# Reading an antibody interface on zebrafish TBCCD1, swap by swap

The target is TBCC domain-containing protein 1 (tbccd1) from the zebrafish, Danio rerio, and the sequence used here may cover just one domain. The site is a patch of strands and neighboring loops, and the binder is an antibody Fv. Every structure and outcome here is computed rather than measured, so read each effect on binding as a prediction.

Target sequence: PPGSRLVLMSQVCKQTLAKDSEKLNDVNIKLHRCSEAFIYLLSPLWSVTLDKCRNSTLVLGPVRTSVHIQSCENVRVVCVAGRLTIGGSFNCTIHSLTPTRPLLLPGNASLTLGPFHTQYPTLEDHMASAGLAVVPNLWNQPLLFGV

Starting Fv: VH: QVQLVQSGAEVKKPGASVKVSCKASGYTFTRYAMNWMRQAPGQGLEWMGTISPIMGDESYADKFQGRVTFTLDTSISTAYMELSRLRSDDTAVYYCARDYGYVKWEFDYWGQGTLVTVSS VL: DVVMTQSPLSLPVTLGQPASISCRSSQSLVHSDGKTYLHWYLQKPGQSPQLLIYKVSNRDSGVPDRFSGSGSGTDFTLKISRVEAEDVGVYYCMQGTYYPYTFGQGTKLEIK

Modelled complex:
Amino acid sequence: PPGSRLVLMSQVCKQTLAKDSEKLNDVNIKLHRCSEAFIYLLSPLWSVTLDKCRNSTLVLGPVRTSVHIQSCENVRVVCVAGRLTIGGSFNCTIHSLTPTRPLLLPGNASLTLGPFHTQYPTLEDHMASAGLAVVPNLWNQPLLFGV
Amino acid sequence: QVQLVQSGAEVKKPGASVKVSCKASGYTFTRYAMNWMRQAPGQGLEWMGTISPIMGDESYADKFQGRVTFTLDTSISTAYMELSRLRSDDTAVYYCARDYGYVKWEFDYWGQGTLVTVSS
Amino acid sequence: DVVMTQSPLSLPVTLGQPASISCRSSQSLVHSDGKTYLHWYLQKPGQSPQLLIYKVSNRDSGVPDRFSGSGSGTDFTLKISRVEAEDVGVYYCMQGTYYPYTFGQGTKLEIK
């Protein structure tokens, strides 16, 4: 069933990891302690958590529920997501398409938010499959919570 | 049918910059990353970095960080490498090479090379 | 940085005889995805490098079957079963598992 599996990608360091397999469709992804990495997960995903990653670039296929970025440093994220939450993160850049206001929790510094500009051949199909094909983009309307 | 055609040889003085172009044909330009390598006279190959068609997907070898910039012009299927603050040890043949998909490191087609000579 | 060490650096071979080139890496080239990104390139005299073998043992399109690659972890080998005149040039191994991506020093194959 959708959203029932978790895939942990831990300590990907100084590598490029690229996956576009249907095996990742509707999977929860946790990226943990990745560093100096380029990570491309080009499938429609259920949720994504980035935890304690640094000096890395992540490009995600559309995420049905949420992208949660916590305790990251010098990370660039490109995503389409239902919700976007960022906490405890320093010097990160997030380019997004999200129909909800990005939620900024305590502990952030030097964040840059920008609009989504990425394209790959199956992106539109993946956006439809994640329920995000025709939605407004609220990337520039963050909500500060507990700050 | 895949072809990468680079700009012509350049002679530069120390401290200048050089911009080498790499025009691609015979494939869908936006599906492949472009890599840059160099080869000093009589020496082996050195990877300089990668640029992907996905926005913001640039990676430079530490040695070149701060001196090199890669760009793409997708409207004319052309990649560019600009190296600044040139030194005599930057004298080399510079190559572009494509990489399948977003990053596979299987440089399957290479440009013909561009000789950049840095001399006082 | 991962150091790639080739041997021999110079390889004179009689036409029709086999040739073998060794490549050793300073650390395992097994990627977190389970694949090994070790590649072989040939640079013929006056030409750009061209891909021969990717991911240890896969021949690129148009590469004759007299070329084969093998190895695992840190030790890799390129073999040519019967050397032909067109095989002359410098052979490079290259690793794409860890950046910065690095090449071996090259092995110059010559007909003696």

HC and LC mark residues of the antibody's heavy and light chains, numbered sequentially along each chain. On the target, the site includes strand residues Q15 to K19, F38, Y40, T57, V59 and R76, with loops supplying V12 to K14, D20, L42, T118, Q119 and P121. Each trial makes a swap in the running best and is compared with it.

## Trial 1: HC M55V

Q: What happens when a flexible methionine in CDR-H2 becomes a short, branched valine?

A: HC M55V scores about level with the starting design. Methionine only grazes target R76, V78 and T118, while valine rests against target V59 and T118. Other contacts appear too, including a hydrogen bond from HC Y102 to target D20, but they bring no clear predicted gain. The start remains the running best.

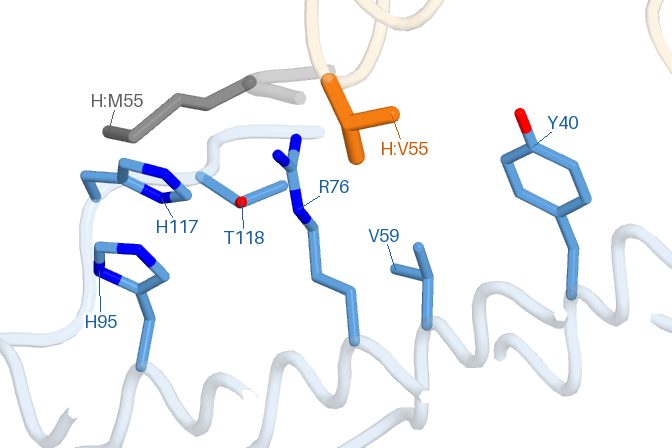
HC M55V, with the old side chain in gray, the new one in orange and target residues, including V59, R76 and T118, in blue. Here and below, any dashes link polar atoms that lie close in one sampled model; the description keeps to bonds found in a majority of the models.

## Trial 2: LC S32N

Q: How does asparagine compare with serine in CDR-L1?

A: LC S32N is predicted to diminish binding sharply. Serine hydrogen-bonds to target Q15, whereas the asparagine variant cannot be placed reliably on the target. Asparagine can form hydrogen bonds too, so size or geometry may be the problem. Serine stays.

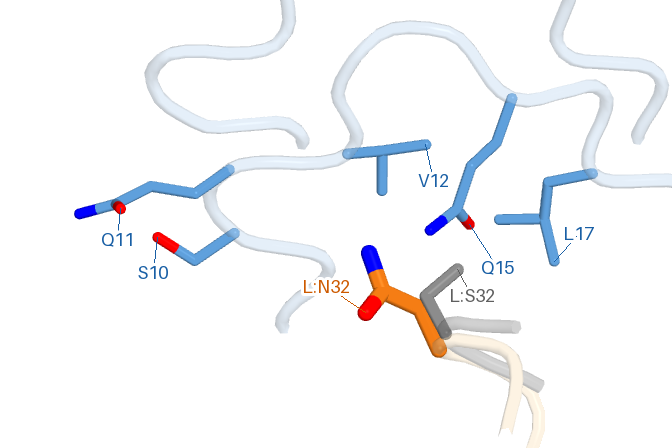
LC S32N near target V12, Q15 and L17.

## Trial 3: LC Y98W

Q: What does a larger aromatic ring do in CDR-L3?

A: LC Y98W is strongly disfavored by the calculation. Tyrosine lies against target Q15. With tryptophan, the modeled complex is too uncertain for its contacts to be read, though the wider ring system may simply fit poorly here. The swap is dropped.

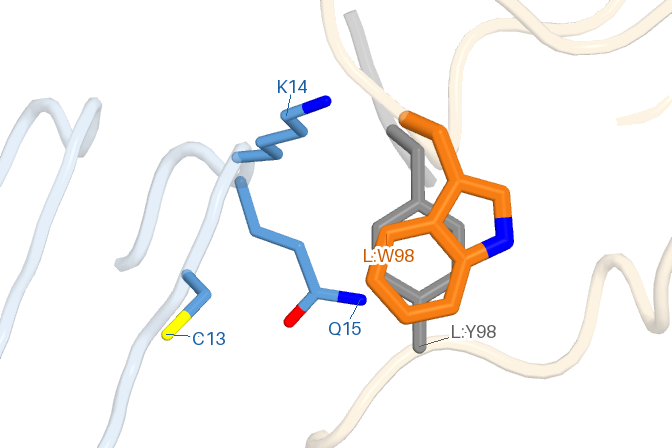
LC Y98W alongside target C13, K14 and Q15.

## Trial 4: HC M55F

Q: What if HC position 55 carries a phenylalanine?

A: HC M55F is predicted to boost binding. In place of methionine's glancing contacts, the ring settles against target V59. HC D57 also gains a salt bridge to target R76, while HC R31 loses touch with target P121.

Valine reaches target V59 as well without a benefit, so that contact alone is an unlikely explanation. The larger, flat ring may fill the space better or help position the loop for the salt bridge. This variant becomes the running best.

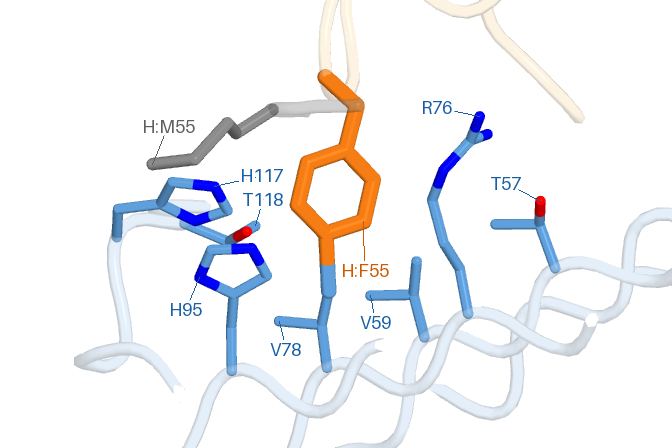
HC M55F with target residues including V59, R76, V78 and T118.

## Trial 5: HC W105D

Q: What follows from exchanging a CDR-H3 tryptophan for aspartate?

A: HC W105D scores far below the running best. Tryptophan presses against target T16, and the aspartate variant has no dependable bound arrangement. A small, charged side chain probably cannot replace the ring's broad surface, and it is costly to shield from water. Tryptophan is retained.

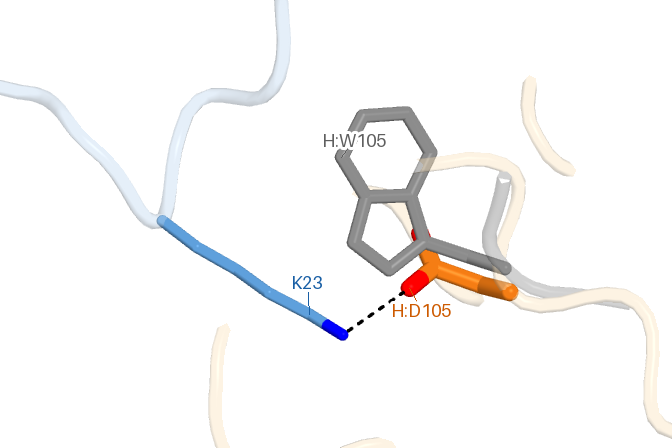
HC W105D, with the old binder laid onto the new pose and target K23 drawn.

## Trial 6: LC Y98N

Q: How does a small amide fare at LC position 98?

A: LC Y98N is expected to hurt binding badly. In the running best, tyrosine contacts target K14 and Q15, but with asparagine the antibody's placement becomes uncertain. Since both a larger and a smaller replacement fare poorly, tyrosine's particular shape seems to matter, and it stays.

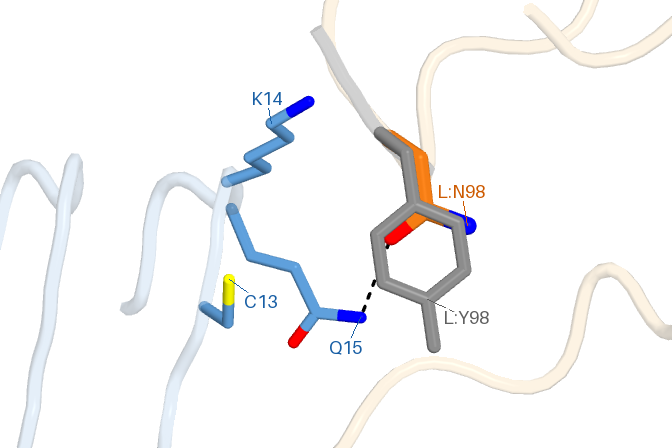
LC Y98N alongside target C13, K14 and Q15.

## Trial 7: HC S59F

Q: What comes of placing a phenylalanine near target F38?

A: HC S59F is disfavored by the calculation. Serine sits against target F38, yet the new ring only brushes it. Elsewhere, HC R31 and HC I54 pick up target P121 and T118, respectively, while LC Y99 loses its packing against target K14. Neighboring aromatics need a suitable angle and spacing, which this rigid side chain may be unable to reach. The running best is unchanged.

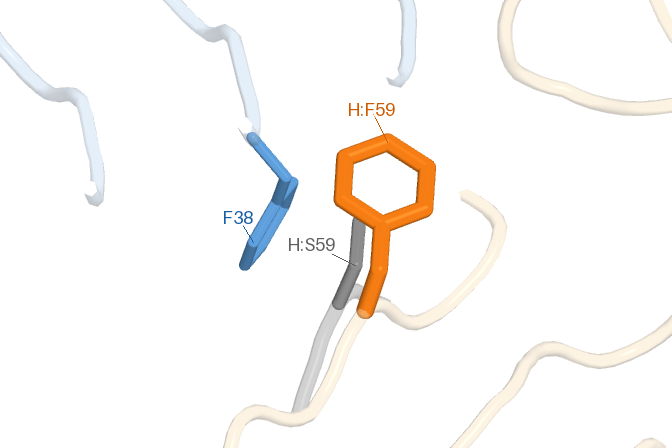
HC S59F beside target F38.

## Trial 8: LC T97L

Q: What is the effect of turning a CDR-L3 threonine into leucine?

A: LC T97L is predicted to diminish binding greatly. Threonine makes a backbone hydrogen bond to target Q15, while the leucine variant yields no trustworthy complex. Leucine has the same backbone atoms, so the effect may be indirect, with threonine's compact, branched side chain supporting the loop's shape. Threonine is kept.

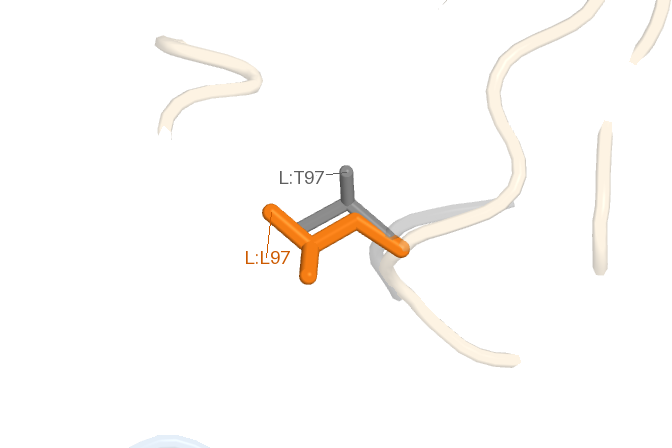
LC T97L, with the old binder laid onto the new pose and no target residue close enough to draw.

## Trial 9: HC S59K

Q: How does lysine do at HC position 59?

A: HC S59K scores slightly above the running best. Like serine, lysine contacts target F38, and HC F55 now also reaches target L42. Lysine's flexible hydrocarbon stem may lie along the target ring more easily than a rigid phenylalanine can. The swap is carried forward with HC M55F.

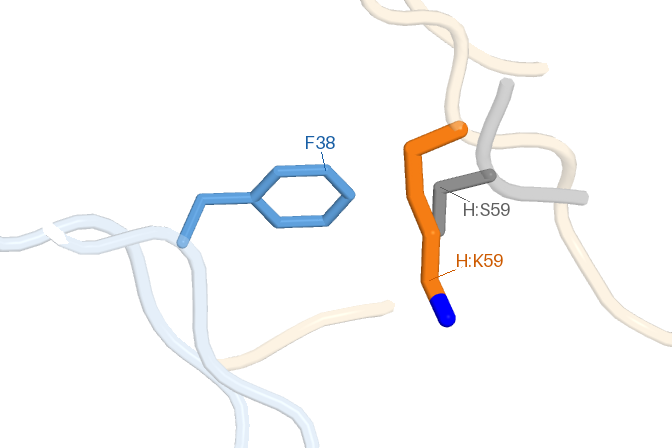
HC S59K beside target F38.

## Trial 10: HC T50D

Q: What does a negative charge do at HC position 50 in CDR-H2?

A: HC T50D is expected to hurt binding. Neither threonine nor aspartate touches the target consistently, but contacts shift elsewhere. HC I54 gains target Y120, and HC Y102 gains target D20 and P121. Meanwhile, HC D57 loses target F38, and LC T97 and LC Y99 lose their contacts with target Q15. The charge may unsettle how the loops sit on the site. Threonine stays in the running best.

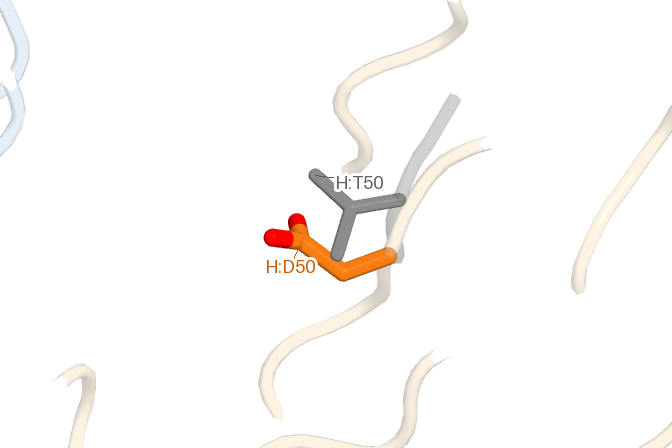
HC T50D, with no target residue near enough to be shown.

## Trial 11: HC Y102F

Q: What changes when a CDR-H3 tyrosine loses its hydroxyl?

A: HC Y102F leaves predicted binding about the same. Tyrosine contacts target A18, and phenylalanine extends this to target Y40 and L42. New hydrogen bonds link HC F55 with target R76 and HC K104 with target T16, but HC F55 loses target L42 and HC W105 loses target T16. These gains and losses may cancel out. The swap is not carried forward.

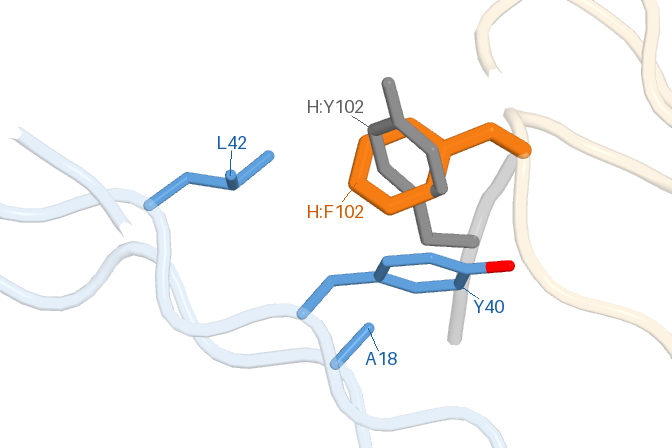
HC Y102F, with the old binder laid onto the new pose and target A18, Y40 and L42 drawn.

## Trial 12: HC T50W

Q: What if HC position 50 holds a tryptophan?

A: HC T50W scores far above the running best. Where threonine has no lasting contact with the target, tryptophan meets target F38, and no other contacts change. The large indole probably spans a gap and covers hydrophobic surface that threonine and aspartate cannot reach. It joins HC M55F and HC S59K in the running best.

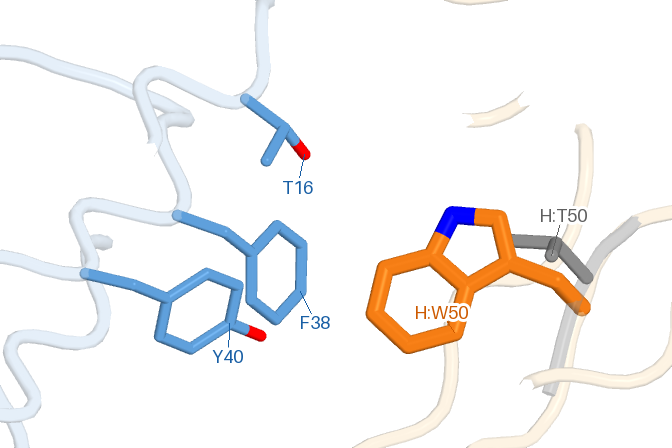
HC T50W with target T16, F38 and Y40.

## Trial 13: HC W50M

Q: How does methionine compare with that tryptophan?

A: HC W50M is predicted to diminish binding. Methionine does not maintain the contact with target F38, and HC V103 loses target A18. Gains elsewhere, including HC D57 against target Y40 and HC Y102 against target A18, do not compensate. Hydrophobic character alone appears insufficient without the ring's breadth and rigidity. Tryptophan stays.

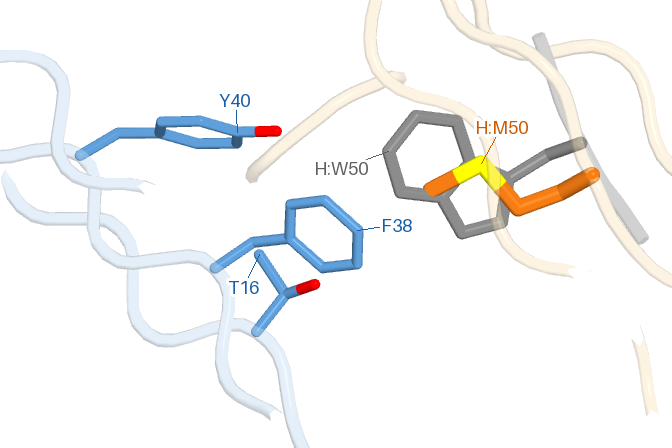
HC W50M with target T16, F38 and Y40.

## Trial 14: LC S32I

Q: What does a hydrophobic side chain do at LC position 32?

A: LC S32I probably scores below the running best, though the result is uncertain. Serine hydrogen-bonds to target Q15 through its backbone and side chain. Isoleucine instead leans against target V12 and L17, and LC T97 also loses its hydrogen bond to target Q15. Together with the asparagine result, this suggests that a small hydroxyl suits the spot. Serine is kept.

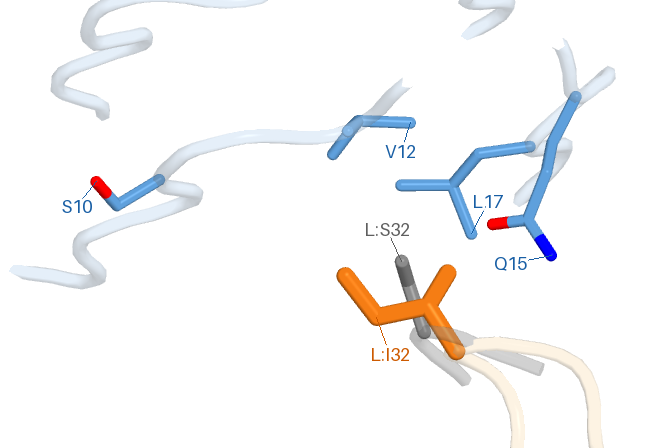
LC S32I near target V12, Q15 and L17.

## The overall best

The best design carries HC T50W + HC M55F + HC S59K, all in CDR-H2. It scores far above the start, and its interface is predicted with confidence.

Final Fv: VH: QVQLVQSGAEVKKPGASVKVSCKASGYTFTRYAMNWMRQAPGQGLEWMGWISPIFGDEKYADKFQGRVTFTLDTSISTAYMELSRLRSDDTAVYYCARDYGYVKWEFDYWGQGTLVTVSS VL: DVVMTQSPLSLPVTLGQPASISCRSSQSLVHSDGKTYLHWYLQKPGQSPQLLIYKVSNRDSGVPDRFSGSGSGTDFTLKISRVEAEDVGVYYCMQGTYYPYTFGQGTKLEIK

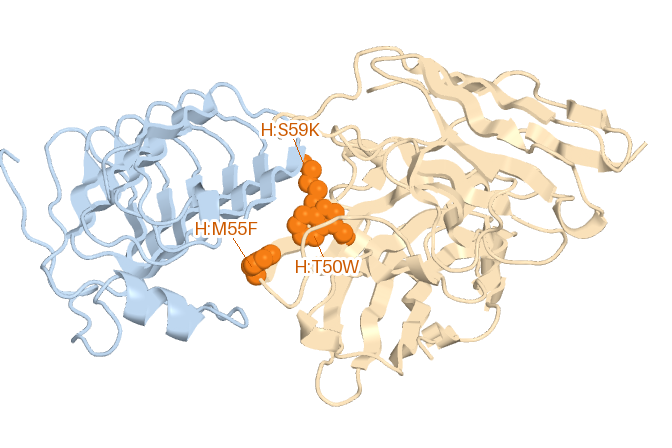
The whole final complex, with the target in pale blue, the binder in pale orange and the side chains of HC T50W + HC M55F + HC S59K as orange spheres.

## What this target wants from a binder

The predictions favor well-placed aromatics over the target's hydrophobic patch. HC W50 against target F38 brings the largest gain, and HC F55 covers target Y40, L42, V59 and T118. Lysine is mildly preferred at HC position 59. Nearby, HC D57 hydrogen-bonds to target Y40 and pairs with target R76, although no swap tests it.

Along target K14 to L17, the predictions favor keeping the small, polar LC S32, the compact LC T97 and the rings of LC Y98 and HC W105. LC H31 and LC Y99, also untested, add hydrogen bonds to the target backbone.

The calculations argue against aspartate at HC positions 50 and 105, methionine in place of HC W50, phenylalanine at HC position 59, and larger or smaller substitutes like those tried at the light-chain positions around target Q15.